Scientist: An aspartate on a target helix sits among a serine, a tryptophan and an arginine from our antibody Fv. The target is bacterial 2-oxoglutarate ferredoxin oxidoreductase subunit delta.

Its sequence: MPKAVVLEKYCKSCRLCVDICPQKIMDISTRSNEKGYFVAACIDQEKCTGCTLCATVCPDVAIEVYK

The starting Fv: VH: QVQLVQSGAEVKKPGSSVKVSCKASGGSLRKYSISWVRQAPGQGLEWMGWIIPIAGFANYAQKFQGRVIITADESSNTAYMELNSLKSEDTAVYYCAKRITPEDVDEDYFGGIPGLIWGQGTMVTVSS VL: DIVLTQTPLSLPVSLGDQASISCRSSQSLVHSNGRTMLHWYLQKPGQSPKLLIYKVSNRLSGVPDRFSGSGSGTDFTLKISRVEAEDLGVYFCSQEYPGPNITFGAGTKLELK

Folding the sequences together gives this model.
């Protein structure tokens, strides 16, 4: 099953992954990392298609997509 | 803080095209999603589409599909919106707007703020 | 697209009045995870829109506490406890989730009687 995982320590809350997701299943969570950024997360893994667009757009290389 | 500065007002004839520019300062355009929104005189706001320059991805509202082209030039840090086959009902103020990012907030609060930061707008008048 | 219906479209007030603006959506804005991406913008005369309230009730830094947002599901309200001259302009609600496009209400013009 596809899923998108955010490596929380690298995320800087830019919301690009939220904007690009065709399924609209990425959002900024309520968790912050040690640098004080609220981190992105996939909020409905069942709808993830594994398209990798979120990982592609992340300027901080914070997202991994698994099949 | 990032600012969006748009090109000046234009007067166009029906059937022509217009290309409005939106230059970012204080940040790298490549890192943003850039929307275009228009407002006819005395009317509400109408989202036209967006571009995500780092992905080379543009998407358009159905109403504008086929008439609008949204592009970005990273070397000039500028986004563009081109609207073709202009009609009088295209007379409007055209805004570019970027997604709010953490560098736009001058507080201890980091991230998690949805919404848009808007340019000053560009008046496009279409008349014969 | 999700339609946002604002009422009233024009709201004449005296300074110091309480003002209340409604925004209703054509469908629930609550995502399956409980999130609601309903925002409020103010466009002052001759200016571009500026964000006031995000995610229903959160004031952007620098927005006075006389502004408050509330609501859930399809019904949302922006209130101004005591209108000041700087509050005059057109208020727009906006949604960006779950719909495919960003959409806006038609606006509510807050103006002096």
């Amino acid at each position: 099953m596809p899923k998108a995982v955010v490596l929380e320590k690298y995320c800087k809350s830019c919301r690009l992954c939220v904007d690009i997701c065709p399924q609209k299943i990425m959002d900024i969570s309520t968790r912050s990392n040690e640098k004080g950024y609220f981190v992105a997360a996939c909020i409905d893994q069942e709808k993830c298609t594994g398209c990798t667009l979120c990982a592609t757009v992340c300027p901080d290389v914070a997202i991994e997509v698994y099949k | 803080q990032v600012q969006l500065v748009q090109s000046g007002a234009e007067v166009k004839k029906p059937g022509s095209s217009v290309k409005v520019s939106c230059k970012a300062s204080g940040g790298s355009l490549r890192k943003y999603s850039i929307s275009w929104v228009r407002q006819a005189p005395g009317q509400g706001l109408e989202w036209m589409g967006w571009i995500i320059p780092i992905a080379g991805f543009a998407n358009y509202a159905q109403k504008f599909q086929g008439r609008v082209i949204i592009t970005a030039d990273e070397s000039s840090n500028t986004a563009y919106m081109e609207l073709n086959s202009l009609k009088s009902e295209d007379t409007a103020v055209y805004y570019c707007a970027k997604r709010i990012t953490p560098e736009d907030v001058d507080e201890d609060y980091f991230g998690g703020i949805p919404g848009l930061i808007w340019g000053q707008g560009t008046m496009v008048t279409v008349s014969s | 697209d999700i339609v946002l219906t604002q009422t009233p479209l024009s709201l004449p007030v005296s300074l110091g009045d309480q003002a209340s603006i409604s925004c209703r959506s054509s469908q629930s804005l609550v995502h399956s995870n409980g999130r609601t991406m309903l925002h409020w913008y103010l466009q002052k005369p001759g200016q571009s829109p500026k964000l006031l309230i995000y995610k229903v009730s959160n004031r952007l830094s620098g927005v006075p506490d006389r502004f408050s947002g509330s609501g859930s599901g399809t019904d949302f309200t922006l209130k101004i406890s005591r209108v000041e001259a700087e509050d005059l302009g057109v208020y727009f609600c906006s949604q960006e989730y779950p719909g495919p496009n960003i959409t806006f209400g038609a606006g509510t013009k807050l103006e002096l009687k």

Colleague: That is target D19, with numbering sequential along each chain rather than by an antibody scheme. Every structure and outcome here is a computed prediction, with nothing measured at the bench. Each round edits the best design so far, the template.

Scientist: What does heavy-chain F110->L do in CDR-H3?

Colleague: It ranks worse. The phenylalanine lies against target G36 and Y37, and with leucine the complex has no reliable predicted arrangement. The broad ring may help seat this template.

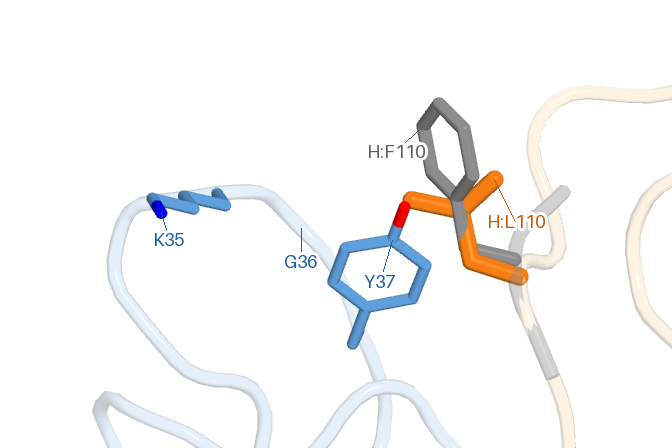
Heavy-chain F110->L near target K35, G36 and Y37, with the old side chain gray, the new one orange and target residues blue. Throughout, dashed lines are the polar contacts of just the one model drawn; a bond that most other predictions lack is treated as absent in the text.

Scientist: And heavy-chain S33->G, in CDR-H1?

Colleague: That ranks worse too. Serine touches target D19 and hydrogen-bonds to it. Glycine has no hydroxyl to offer the carboxylate, and the Fv's placement becomes uncertain.

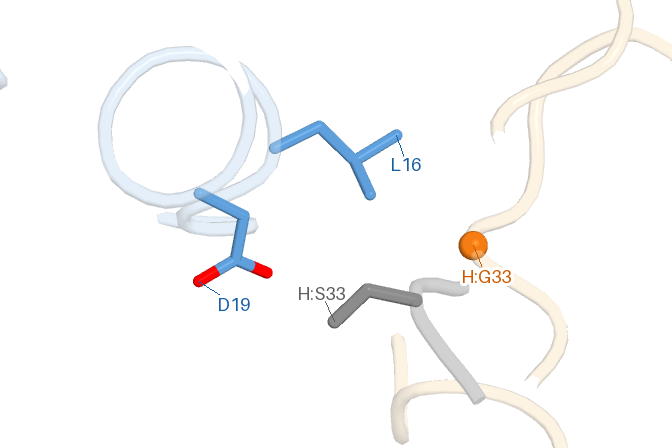
Heavy-chain S33->G near target L16 and D19.

Scientist: What about heavy-chain S33->A?

Colleague: It ranks far worse, again without a dependable pose. Alanine keeps roughly serine's size, so both swaps suggest that the hydroxyl bond to target D19 matters. The contacts don't explain why alanine fares below glycine.

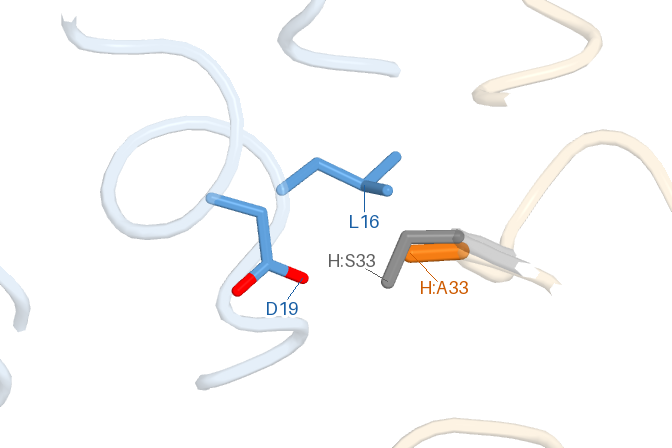
Heavy-chain S33->A beside target L16 and D19.

Scientist: Back in CDR-H3, how does heavy-chain P114->G fare?

Colleague: The design ranks far worse. Proline only grazes target R15, yet glycine leaves the docking unresolved. Proline restricts the backbone while glycine frees it, so its role may be to shape the loop.

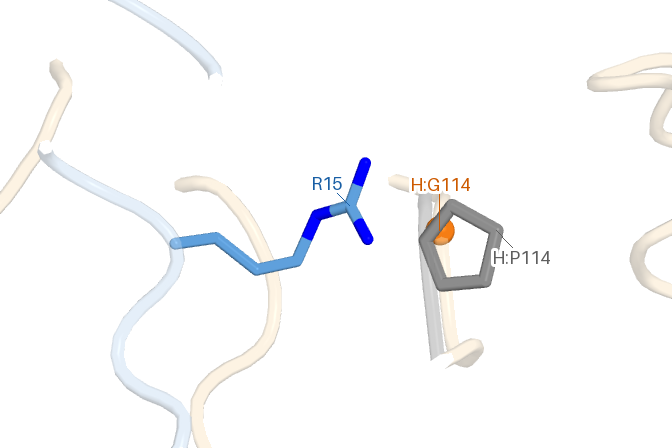
Heavy-chain P114->G near target R15, with the variant laid onto the earlier pose.

Scientist: What happens with light-chain H31->R, in CDR-L1?

Colleague: It ranks better and becomes the template. Histidine simply rests against target I43. Arginine keeps that contact, lies against target D27 in a salt bridge, and hydrogen-bonds to the backbone of target K24 and M26. Its long, positive side chain seems suited to an acid flanked by backbone carbonyls. Light-chain N33 also gains a hydrogen bond to target D27, while heavy-chain S33 loses its packing against target D19.

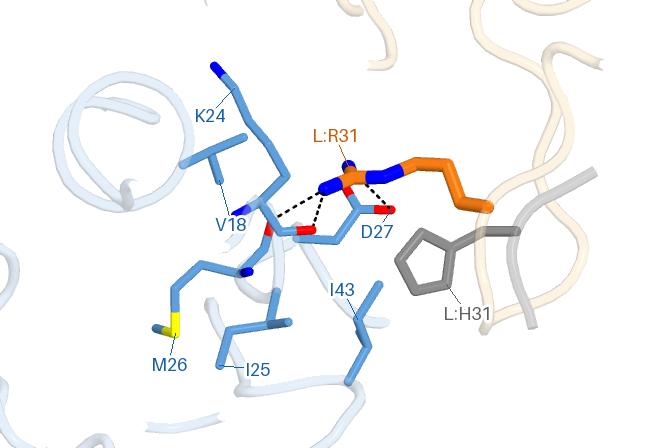
Light-chain H31->R among target K24, M26, D27 and I43.

Scientist: Suppose CDR-H3 takes heavy-chain R99->Q/T101->G/F110->L together.

Colleague: The combination ranks worse. Heavy-chain R99 salt-bridges to target D19, despite lying against the like-charged target R15; glutamine instead hydrogen-bonds to the backbone of target C14. Glycine loses threonine's faint touch on that cysteine. Leucine retains target G36 but loses target Y37 and a backbone bond to target F38. Losing the salt bridge may hurt, but this round cannot separate the swaps.

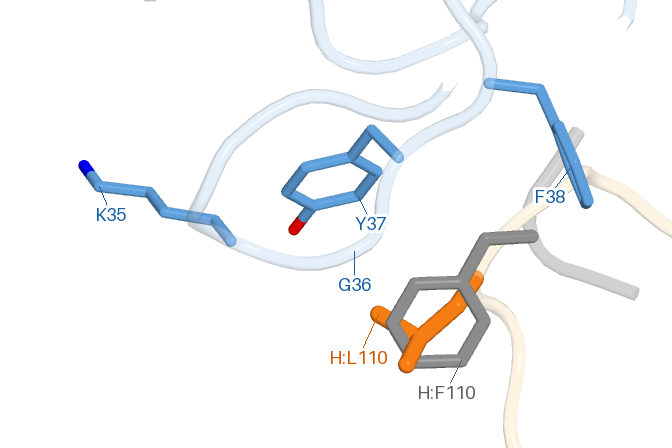
Heavy-chain F110->L beside target G36, Y37 and F38.

Scientist: How about light-chain G99->D, in CDR-L3?

Colleague: It ranks about level, so the template stays. Glycine's backbone hydrogen-bonds to target K24, whereas aspartate hardly reaches that lysine. A nearby opposite charge doesn't guarantee a salt bridge.

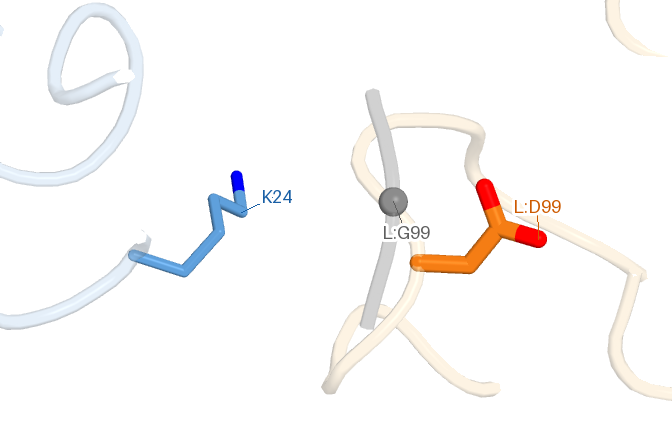
Light-chain G99->D next to target K24.

Scientist: And light-chain R35->N, in CDR-L1?

Colleague: This one ranks better and is carried forward. Arginine makes a salt bridge with target D27 and a hydrogen bond to the backbone of target I28; asparagine just hydrogen-bonds to the aspartate. With light-chain R31 already pairing with that acid, a compact neutral donor may avoid crowding positive charges together.

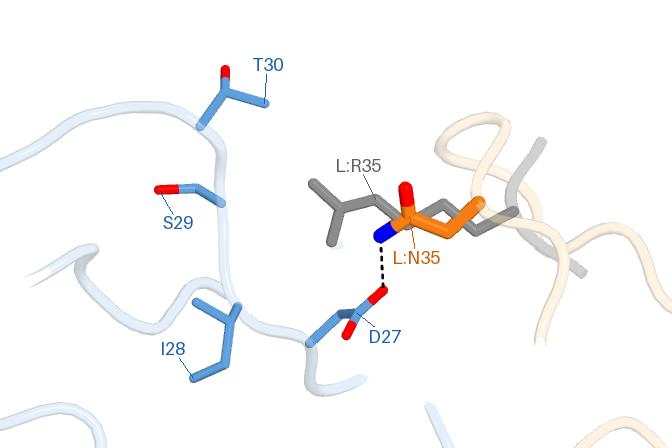
Light-chain R35->N near target D27, I28 and S29.

Scientist: What comes of heavy-chain K31->R/F110->L/G112->L, across CDR-H1 and CDR-H3?

Colleague: The set ranks better, and all three enter the template. Arginine keeps lysine's contact with target P59 and adds a salt bridge to target D60. Heavy-chain L110 holds target G36, Y37 and the backbone bond to F38, though a bond to target S13 goes. Heavy-chain L112 settles against target F38, which glycine only skimmed, and the backbones of heavy-chain G111 and L112 hydrogen-bond to target R15. Since heavy-chain F110->L ranks worse alone on the starting design, it may merely be tolerated here.

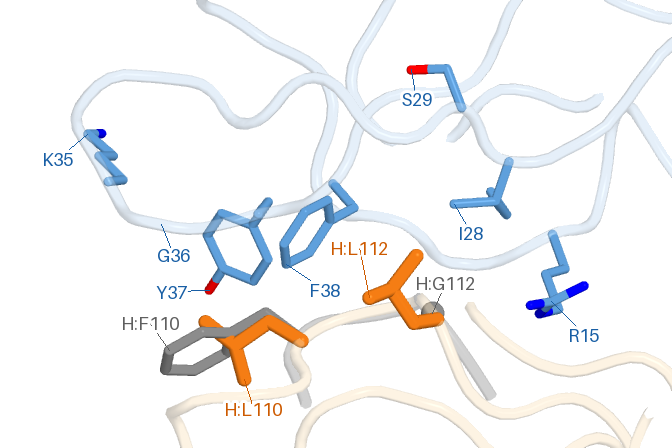
Heavy-chain F110->L/G112->L with target R15, G36, Y37 and F38.

Scientist: What does light-chain S32->N do in CDR-L1?

Colleague: It ranks worse. Serine hydrogen-bonds to the backbone of target I43, while the longer asparagine bonds to target D44 instead. CDR-H3 also loses backbone bonds to target F38 and R15, so the new partner may shift the whole Fv.

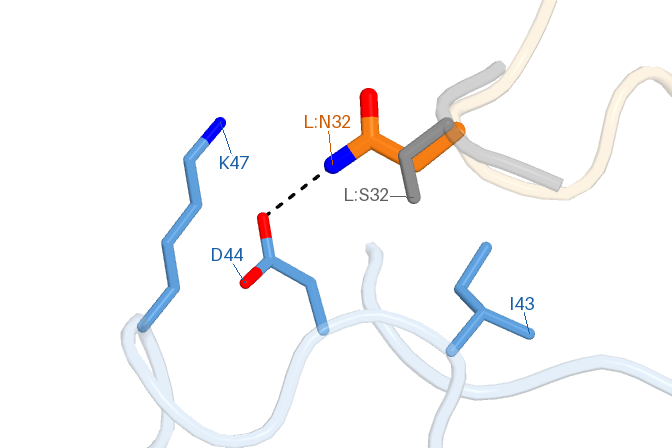
Light-chain S32->N near target I43, D44 and K47.

Scientist: Take heavy-chain T101->I with light-chain R31->P/P98->Y.

Colleague: Together they rank worse. Isoleucine touches target C14 as threonine does. In CDR-L3, tyrosine trades proline's packing against target K24 for glancing contacts. Proline at light-chain 31 gives up all of arginine's contacts, including the salt bridge to target D27. That is the likeliest cost, though it isn't isolated.

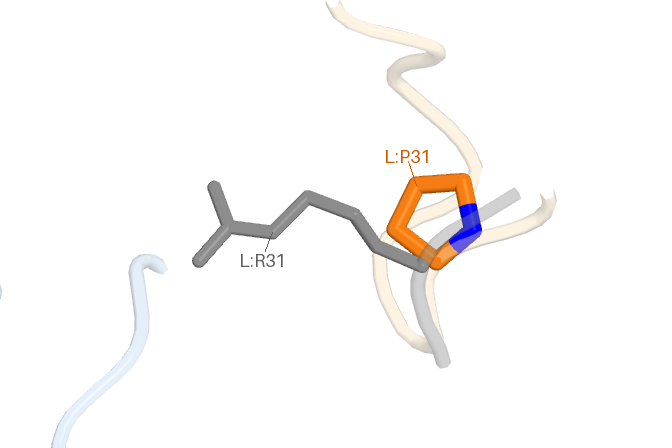
Light-chain R31->P, with the old binder laid onto the new pose.

Scientist: And heavy-chain I54->L, in CDR-H2, with light-chain G99->A?

Colleague: The pair ranks worse. Leucine meets target V57 and P59 just as isoleucine does, and alanine's backbone hydrogen-bonds to target K24, which glycine now only brushes. These contacts don't account for the drop.

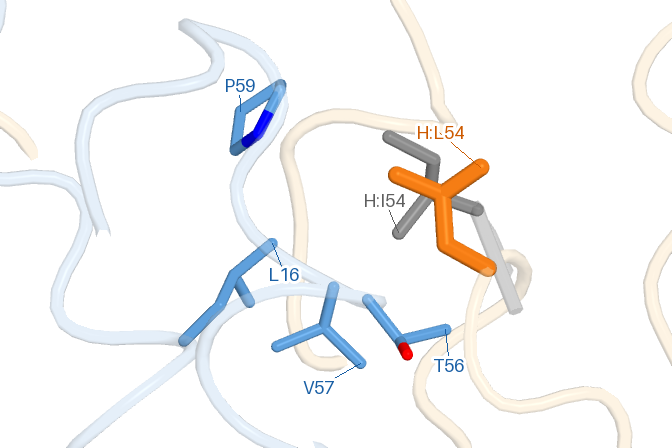
Heavy-chain I54->L among target L16, T56, V57 and P59.

Scientist: How does heavy-chain P114->G fare on the current template?

Colleague: Here it ranks worse. Either residue scarcely meets target R15, but heavy-chain L110 loses target G36 and its backbone bond to target F38, and heavy-chain G111 loses its bond to target R15. That again suggests proline organizes the loop for its neighbours.

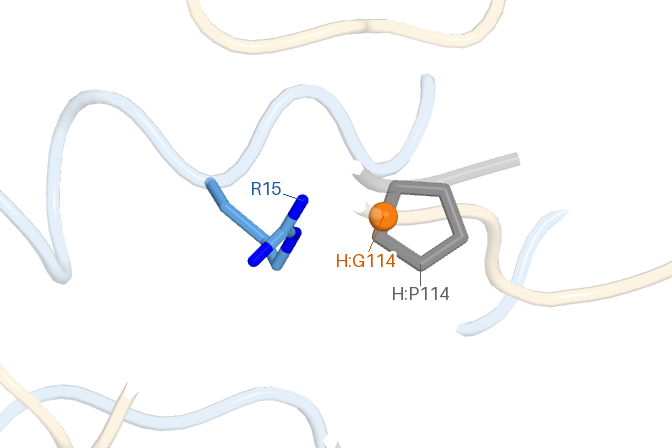
Heavy-chain P114->G near target R15, with the old binder laid onto the new pose.

Scientist: What about heavy-chain Y32->F/A58->T, in CDR-H1 and CDR-H2?

Colleague: That ranks better, and both swaps join the template. Either ring only grazes target L16, and neither alanine nor threonine contacts the target consistently. Nearby, heavy-chain F57 gains packing against target T56, so the effect may be indirect. Neither swap can be credited alone.

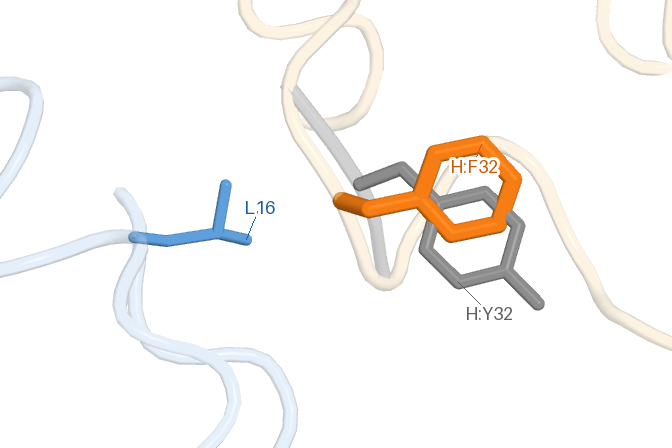
Heavy-chain Y32->F beside target L16.

Scientist: Consider heavy-chain R30->L/I54->L/P114->R, one in each heavy-chain CDR.

Colleague: The result ranks worse. Heavy-chain position 30 stays at the fringe of target L16 and P59, and position 54 still meets target V57 and P59. The new arginine salt-bridges to target D27 but presses against positive target R15. Repulsion or the loss of proline's stiffness could outweigh that bridge, and the leucines may contribute.

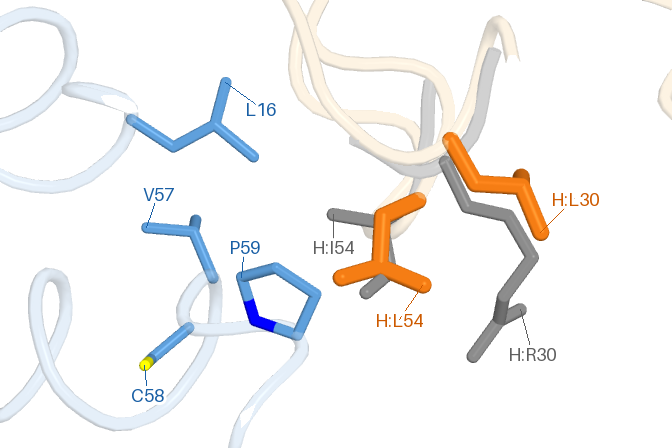
Heavy-chain R30->L/I54->L near target L16, V57 and P59.

Scientist: And light-chain N33->S, in CDR-L1?

Colleague: It ranks worse. Serine keeps the hydrogen bond to target D27 and sits against it, but loses asparagine's contact with target I43. Heavy-chain contacts with target C14, D19 and F38 also slip. Asparagine's extra reach may help hold the Fv in register.

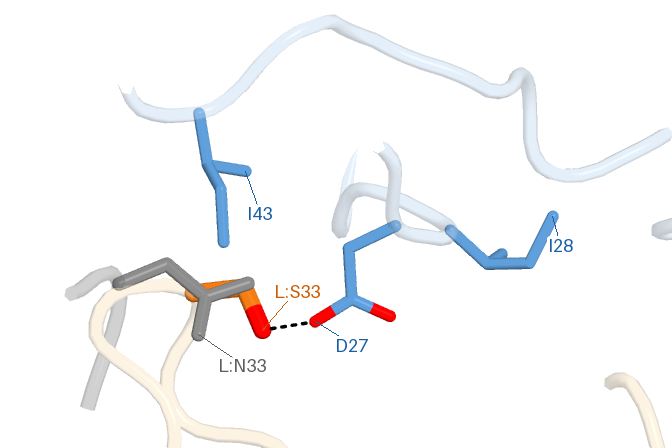
Light-chain N33->S with target D27, I28 and I43.

Scientist: What about heavy-chain R31->E/W50->R with light-chain P98->F?

Colleague: This round ranks far worse, with no trustworthy pose. In the template, heavy-chain R31 pairs with target D60, heavy-chain W50 in CDR-H2 skims target D19 and I20, and light-chain P98 brushes target K24. Glutamate would plausibly repel target D60, but any of the swaps could be responsible.

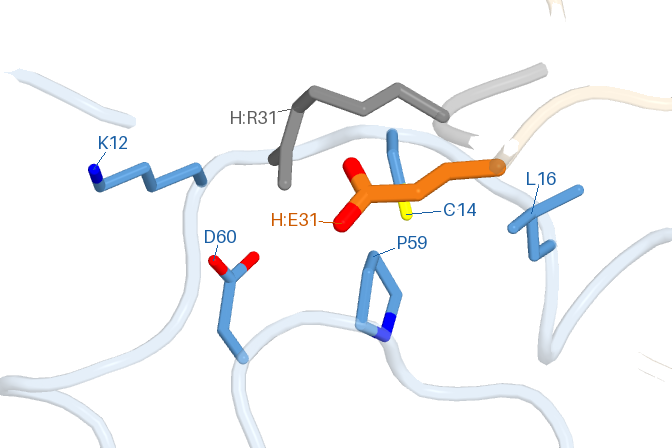
Heavy-chain R31->E near target P59 and D60, with the variant laid onto the earlier pose.

Scientist: Which design comes out on top?

Colleague: The one with heavy-chain K31->R/Y32->F/A58->T/F110->L/G112->L and light-chain H31->R/R35->N. It ranks far better than the start, and its predicted interface is confident.

Its sequence: VH: QVQLVQSGAEVKKPGSSVKVSCKASGGSLRRFSISWVRQAPGQGLEWMGWIIPIAGFTNYAQKFQGRVIITADESSNTAYMELNSLKSEDTAVYYCAKRITPEDVDEDYLGLIPGLIWGQGTMVTVSS VL: DIVLTQTPLSLPVSLGDQASISCRSSQSLVRSNGNTMLHWYLQKPGQSPKLLIYKVSNRLSGVPDRFSGSGSGTDFTLKISRVEAEDLGVYFCSQEYPGPNITFGAGTKLELK

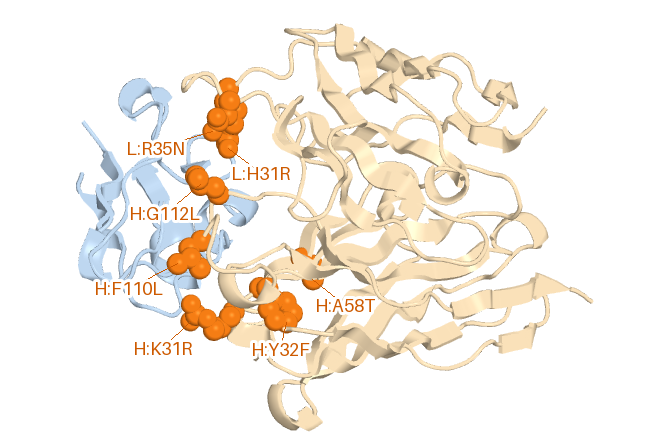
The final complex, with the target pale blue, the binder pale orange and side chains that differ from the start as orange spheres.

Scientist: So what does this target want from a binder?

Colleague: The predictions favor an arginine for each of three aspartates. Target D19 takes heavy-chain R99, supported by the hydroxyl of heavy-chain S33. Target D27 takes light-chain R31, with neutral donors at light-chain N33 and N35, while the short light-chain S32 bonds to the backbone of target I43. Target D60 takes heavy-chain R31, though both heavy-chain arginines are tested only in combinations.

Around those anchors, the favored design is hydrophobic. Heavy-chain I52, I54 and F57 cover the helical patch around target I20 and V57, while heavy-chain P102, L110 and L112 cover target G36 to F38. The predictions argue against removing the heavy-chain S33 hydroxyl, replacing heavy-chain P114, resizing light-chain S32 or N33, or crowding a second arginine onto target D27.